Side-chain swaps in a minibinder against CheW

The starting design is a 66-residue minibinder modelled against the chemotaxis protein CheW from Thiomicrospira. All structures and effects on binding described here come from prediction, and none from a laboratory test.

Target sequence: MSESQAAAAEQATQDIEREIGLKGGDQDQFLTFILGDETYGIDILRVQEIRGWESPTQLPNMPGYVKGVINMRGAVVPIIDMRERFNISKPTYDESTVVIVIHVNHRAEGSEMEVQKTIGLVVDGVSDVHDVNIDQLQHSPSFGDNKAVSEEYVRGLATLEEIMVIILNIDLLANQGIFNEVKHFKRH

Starting design: NFKKEFRKKVRDFLKEGLKKFIKGKGTLRLFVKFPGPLEKGKKVKVILEVELPFYNRKEEFELLVN

Here is the predicted structure of the unmutated complex.
């Protein structure tokens, strides 16, 4: 099979996976989690694993919010502290600290092909899974000095019974908010 | 359709796992496996598994890829 035929076959497989919802996207169910005083949501199909905090293997010459890497069944997974990346709260590492391991779609510069990458997000806790009407998301108002994920990575707000959930554009956040800011991740 | 049924199954598994997950302790793993190829117009076997220190649940089912 030529490289061109192999690339086309891989893209066709990815297209099918997207159509049946394997890669996540604009769907109605979201895992909610806590960062500081706010509740955030990501597509449940992006979630691979939820684990308690354990110190990862540190890497030299990384920004403070890159806590290190872990090995997940042969894959090297970078661990990113969301509280530090967005100045949300002081990073504490206790019984309530959670790492959400997720899949994100990454398109390397100069490539026409998207690849799936896995990252771990350190958060203050996980909450539940909620049904959200993504066609009726509210626009996020600017609150200026709020300690939260930057609004450029916010898809919109969902108001549920007693809580407001900030729905993230997780691919944009990962690619522009993490990978582009760390040269090591940008190359891969 | 496949998308709706698949997501409903994943939602149910994840919600059950989260009810048993003690915040900050242990690991909740969600596995989604397709033992055979994904082909439009055919049924595919799906294996869902939720794994926790004190709780494991696995389910196999078939869905039409449409």

The binder meets CheW mainly through its first helix and first strand. Along the helix, Phe2, Phe6, Val10 and Leu14 cover a hydrophobic stretch of the target made of Ile20, Leu22, Ile44, Leu45 and Val129. Binder Arg7, Arg11 and Lys15 form salt bridges with target Asp43, Asp131 and Asp128, respectively. After a loop, the binder's strand pairs with a target strand through backbone hydrogen bonds, from Leu28 to target Ile50 and from Leu30 to target Gln48. Each candidate is made from the working design, the best so far, and compared with it.

Candidate 1. In this binder, G26T/L30N is predicted to reduce binding sharply. Binder Gly26 is a loop residue that only grazes target Ile50, Arg51 and Gly52, while Leu30 belongs to the strand pairing. The candidate has no reliable placement on CheW, so its new contacts cannot be read. Threonine restricts a backbone that glycine leaves flexible, and asparagine is polar and a poor strand former. Either could be responsible.

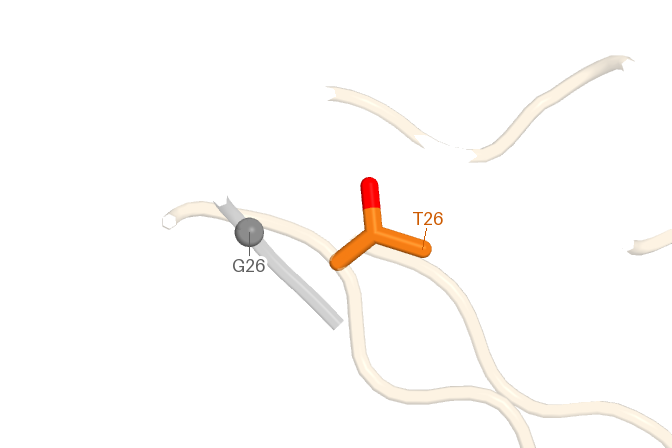
G26T, with no target residue near enough to draw; close-ups show the old side chain in gray, the new one in orange and target residues in blue. In every panel, a dashed line is a polar contact in that particular model; the discussion ignores those that don't recur across predictions.

Candidate 2. Once T27A is in the sequence, predicted affinity is higher. Binder Thr27, just before the strand, lies against target Glu49 and Arg51, and alanine keeps the Glu49 contact. Elsewhere, binder Arg7 gains a hydrogen bond to the backbone of target Gln29, and binder Leu18 leaves target Leu31. A smaller side chain may let the binder settle more comfortably, though the local contacts alone do not explain the gain. T27A enters the working design.

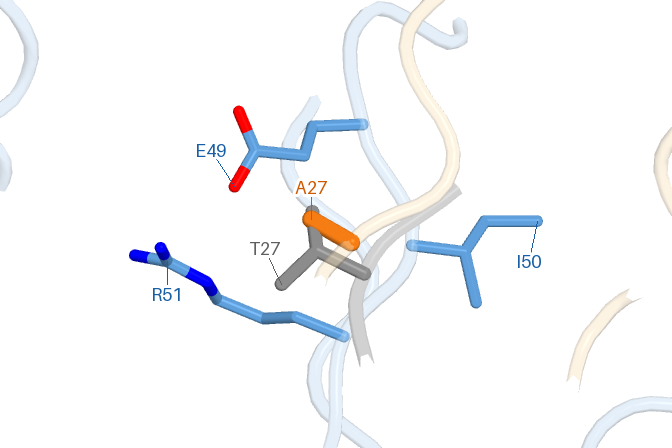
T27A beside target Glu49, Ile50 and Arg51.

Candidate 3. After K15Y/F21E, the binder shows a large loss in predicted affinity relative to the working design. Binder Lys15, on the helix, pairs with target Asp128 and touches Val129, and Phe21, in the loop, rests on target Ile50 and Arg51. The model finds no convincing complex for the pair. Tyrosine cannot make the salt bridge, and glutamate puts a charge where a ring covered an isoleucine, but their shares of the loss cannot be separated.

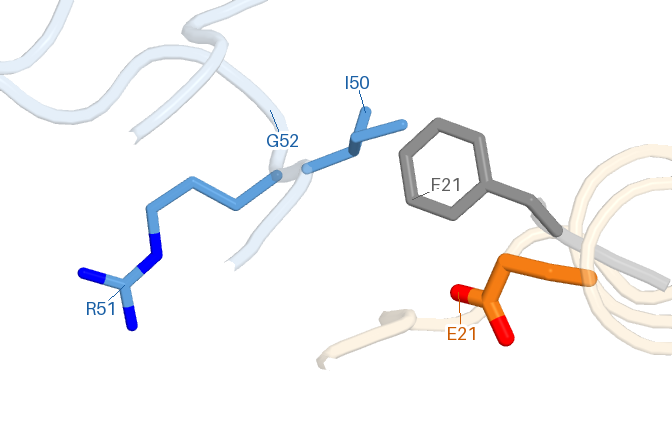
F21E near target Ile50, Arg51 and Gly52, with the candidate laid onto the earlier design's pose.

Candidate 4. The predicted effect of L28F on binding is strongly detrimental. Binder Leu28 makes the backbone hydrogen bond to target Ile50, and with phenylalanine the binder's position becomes uncertain. Both side chains are hydrophobic and offer the same backbone groups, so the likely difficulty is shape: a broad, rigid ring may not fit where the strands meet.

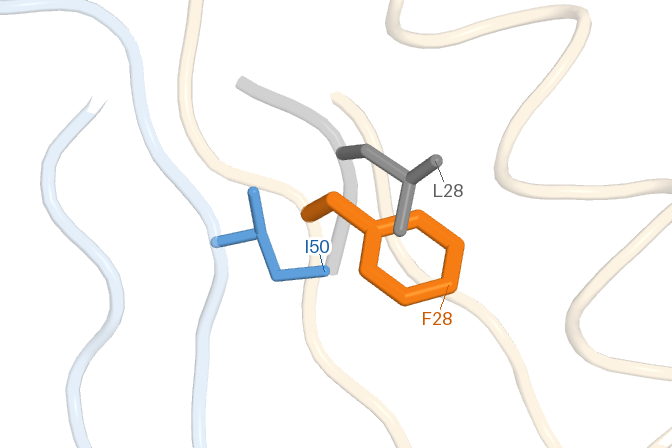
L28F next to target Ile50.

Candidate 5. In this binder, R7K reduces predicted binding. From the helix, binder Arg7 forms a salt bridge with target Asp43, hydrogen-bonds to both the side chain and backbone of Gln29, and touches Gln27 and Leu45. Lysine keeps Leu45 but turns to target Asp28 for a salt bridge and to the Asp26 backbone for a hydrogen bond. Binder Leu18 also regains target Leu31. Positive charge alone seems insufficient here, probably because arginine's guanidinium group can serve Asp43 and Gln29 together.

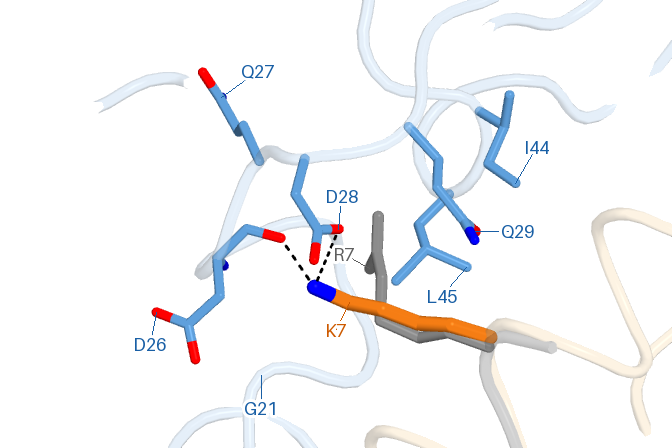
R7K among target Asp26, Gln27, Asp28, Gln29 and Leu45.

Candidate 6. Once F6W is in the sequence, affinity is expected to be much lower. Binder Phe6 sits on the hydrophobic face of the helix, against target Leu45. The tryptophan version has no dependable docked arrangement. Its larger indole may hold the helix away from the target, which would also disturb the neighboring contacts.

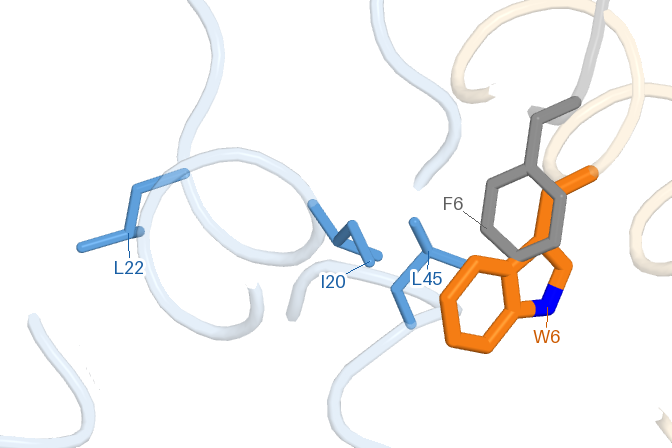
F6W with target Ile20, Leu22 and Leu45.

Candidate 7. After F21Y, the binder shows a gain in predicted affinity over the working design. Binder Phe21 touches target Ile50 and Arg51, and tyrosine stays on Ile50. Binder Arg7 loses its contact with target Gln27, and binder Phe34 its contact with target Leu22. Tyrosine preserves the ring and adds a hydroxyl that could suit the nearby target backbone, but no new hydrogen bond appears in this model, so the contacts leave the gain unexplained. F21Y joins T27A in the working design.

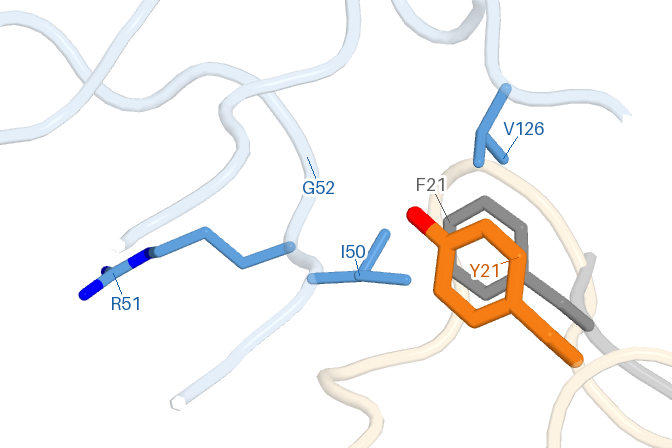
F21Y near target Ile50, Arg51, Gly52 and Val126.

Candidate 8. The effect of L30W on binding is predicted to be very unfavorable. The only steady target contact of binder Leu30 is its backbone hydrogen bond with Gln48, yet with tryptophan the model cannot place the binder with any certainty. The side chain may matter indirectly, by fitting a confined space or supporting the binder's own fold so that the strand stays aligned.

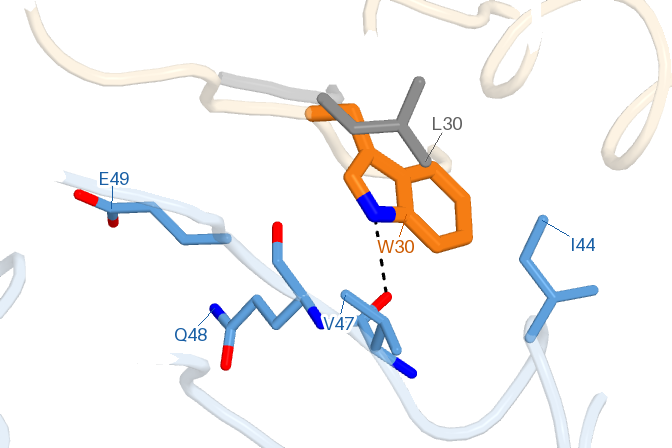
L30W beside target Ile44, Val47, Gln48 and Glu49.

Candidate 9. In this binder, R29Y greatly reduces computed binding. Arg29, on the binder's strand, lies along target Glu49 and forms a salt bridge with it, despite the like charge of target Arg73 nearby. Tyrosine still touches Glu49 and removes that repulsion, but gives up the salt bridge. Binder Tyr21 gains a hydrogen bond to the backbone of target Gly52, while binder Arg7 loses its bond to the Gln29 backbone. The charge pair with Glu49 appears to be worth more than the relief from Arg73.

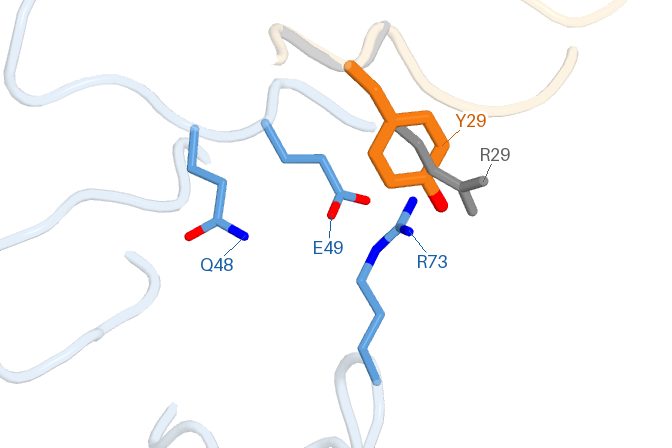
R29Y with target Gln48, Glu49 and Arg73, the old binder laid onto the new pose.

Candidate 10. Once F34Q is in the sequence, modelled affinity is lower. Binder Phe34, far along the first strand, contacts Thr13 and Ile16 on a target helix. Glutamine makes no lasting contact with CheW, and binder Tyr21 also comes away from target Ile50. A polar amide is probably a poor partner for Ile16, which suggests that this position needs a hydrophobic side chain.

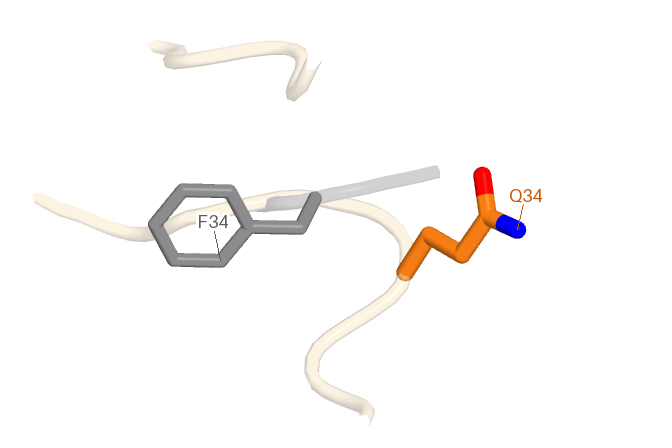
F34Q, with the old binder laid onto the new pose and no target residue near enough to draw.

Candidate 11. After A27L, the binder shows a steep drop in predicted affinity against the working design. In the current model, binder Ala27 touches both target Glu49 and Arg51. Leucine leaves the complex without a trustworthy structure. With alanine ahead of threonine and far ahead of leucine, the simplest reading is that there is little room beside these long, charged target side chains.

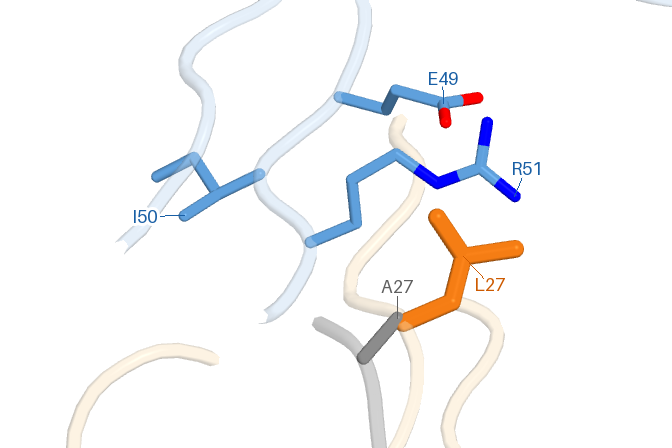
A27L beside target Glu49, Ile50 and Arg51.

Candidate 12. The predicted effect of L30W/G36S on binding is severely detrimental. Binder Leu30 pairs with target Gln48, whereas Gly36 is a loop residue with no steady hold on CheW. No well-defined complex emerges. L30W alone does the same, so serine does not rescue it, and the effect of G36S by itself remains unknown.

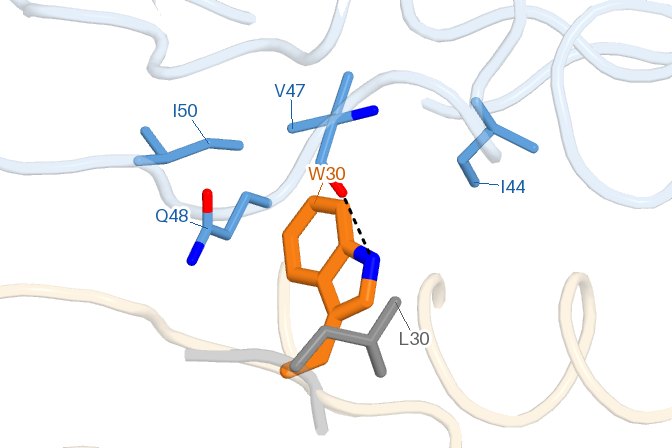
L30W from the L30W/G36S pair, with target Ile44, Val47, Gln48 and Ile50.

Candidate 13. In this binder, L30W/F34L is expected to weaken binding greatly. The swaps alter both the binder residue paired with target Gln48 and the one touching target Thr13 and Ile16, and the binder's placement is again unresolved. A smaller side chain further along the strand does not compensate for Trp30. Since the tryptophan is enough to cause such a loss, this says little about Leu34.

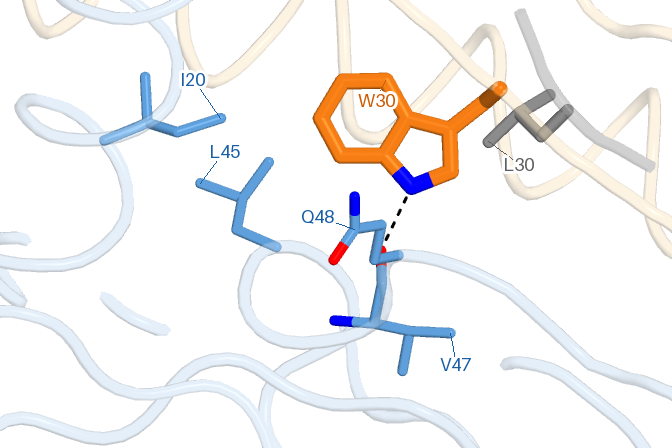
L30W from the L30W/F34L pair, with target Ile20, Leu45, Val47 and Gln48.

Candidate 14. Once L30Y is in the sequence, predicted affinity is far lower. Tyrosine could in principle keep the backbone bond from binder position 30 to target Gln48, but the model settles on no credible binding mode. Both aromatic replacements fare badly, as does the pair containing the smaller, polar asparagine. This is consistent with a need for leucine's combination of moderate size and hydrophobicity.

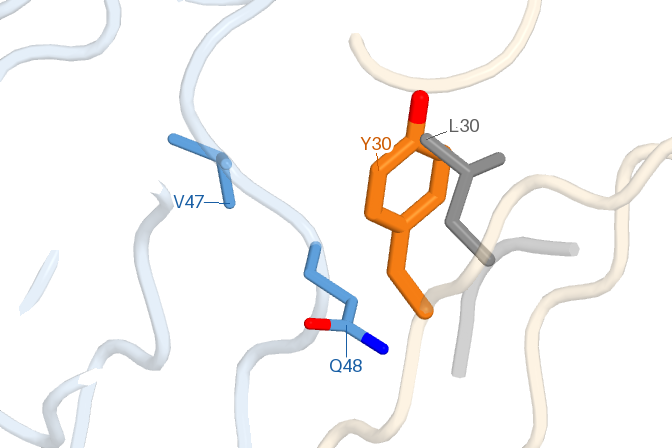
L30Y next to target Val47 and Gln48.

Candidate 15. After R7E, the binder shows a large loss in computed affinity relative to the working design. Binder Arg7 holds target Asp43 and Gln29 and leans on Leu45, and with glutamate no clear pose remains. The swap brings a negative charge toward target Asp43 and Asp28, where repulsion is likely. The predicted order of arginine, then lysine, then glutamate fits an acidic site that also rewards arginine's hydrogen bonding.

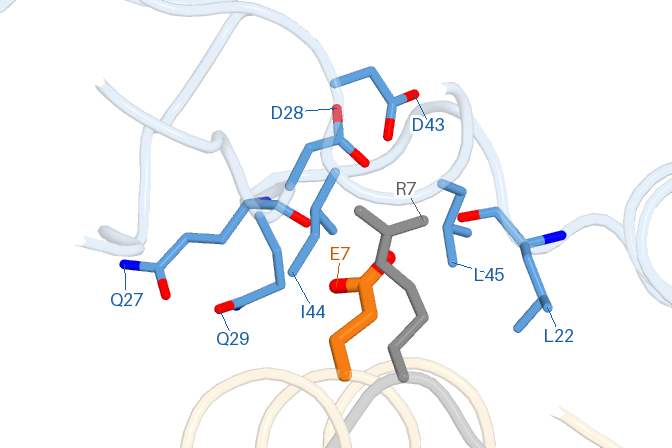
R7E among target Gln27, Asp28, Gln29, Asp43 and Leu45.

Candidate 16. The predicted effect of F34L/P35E on binding is favorable. Binder Phe34 touches target Thr13 and Ile16, and leucine retains the Ile16 contact that glutamine lost. Neither proline nor glutamate at binder position 35 makes steady contact with CheW. Replacing proline restores a backbone NH and may help the end of the strand, but the contacts do not account for the gain, and neither swap can be credited alone. Both enter the working design.

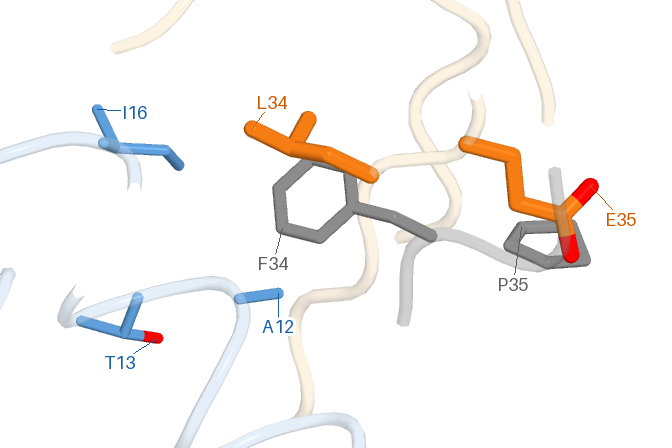
F34L/P35E near target Ala12, Thr13 and Ile16.

Candidate 16 is the best design overall, carrying F21Y/T27A/F34L/P35E. It is predicted to bind much better than the starting design, and its interface is modelled with confidence.

Final design: NFKKEFRKKVRDFLKEGLKKYIKGKGALRLFVKLEGPLEKGKKVKVILEVELPFYNRKEEFELLVN

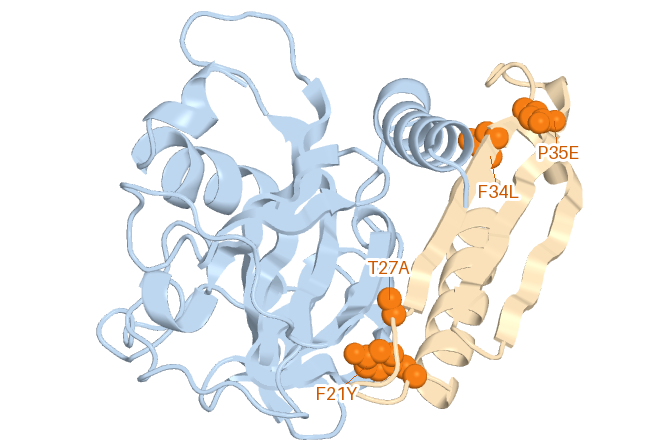
The final complex, with CheW in pale blue, the binder in pale orange and the side chains that differ from the start as orange spheres.

The predictions favor a binder helix that offers CheW both hydrophobic and basic side chains. In the final model, binder Phe2, Phe6, Val10 and Leu14 cover target Ile16, Ile20, Ile44, Leu45 and Val129, and position 6 prefers phenylalanine to tryptophan. Position 7 calls for arginine, which reaches target Asp28, Asp43 and Gln29. Binder Lys3, Arg11 and Lys15 add further salt bridges to target aspartates, though none is tested alone.

Along the target strand from Gln48 to Gly52, the predictions favor leucines at binder positions 28 and 30, arginine at 29 for target Glu49, and a small alanine at 27. Position 21 suits tyrosine, which in the final model rests on target Ile50 and Arg51 and hydrogen-bonds to the Gly52 backbone. Position 34 suits a hydrophobic side chain facing target Ile16, with Leu34 and Glu35 favored as a pair. The changes they argue against are added bulk at 6, 27, 28 and 30, a polar amide at 34, and the loss of arginine at 7 or 29, including a reversal of charge at 7.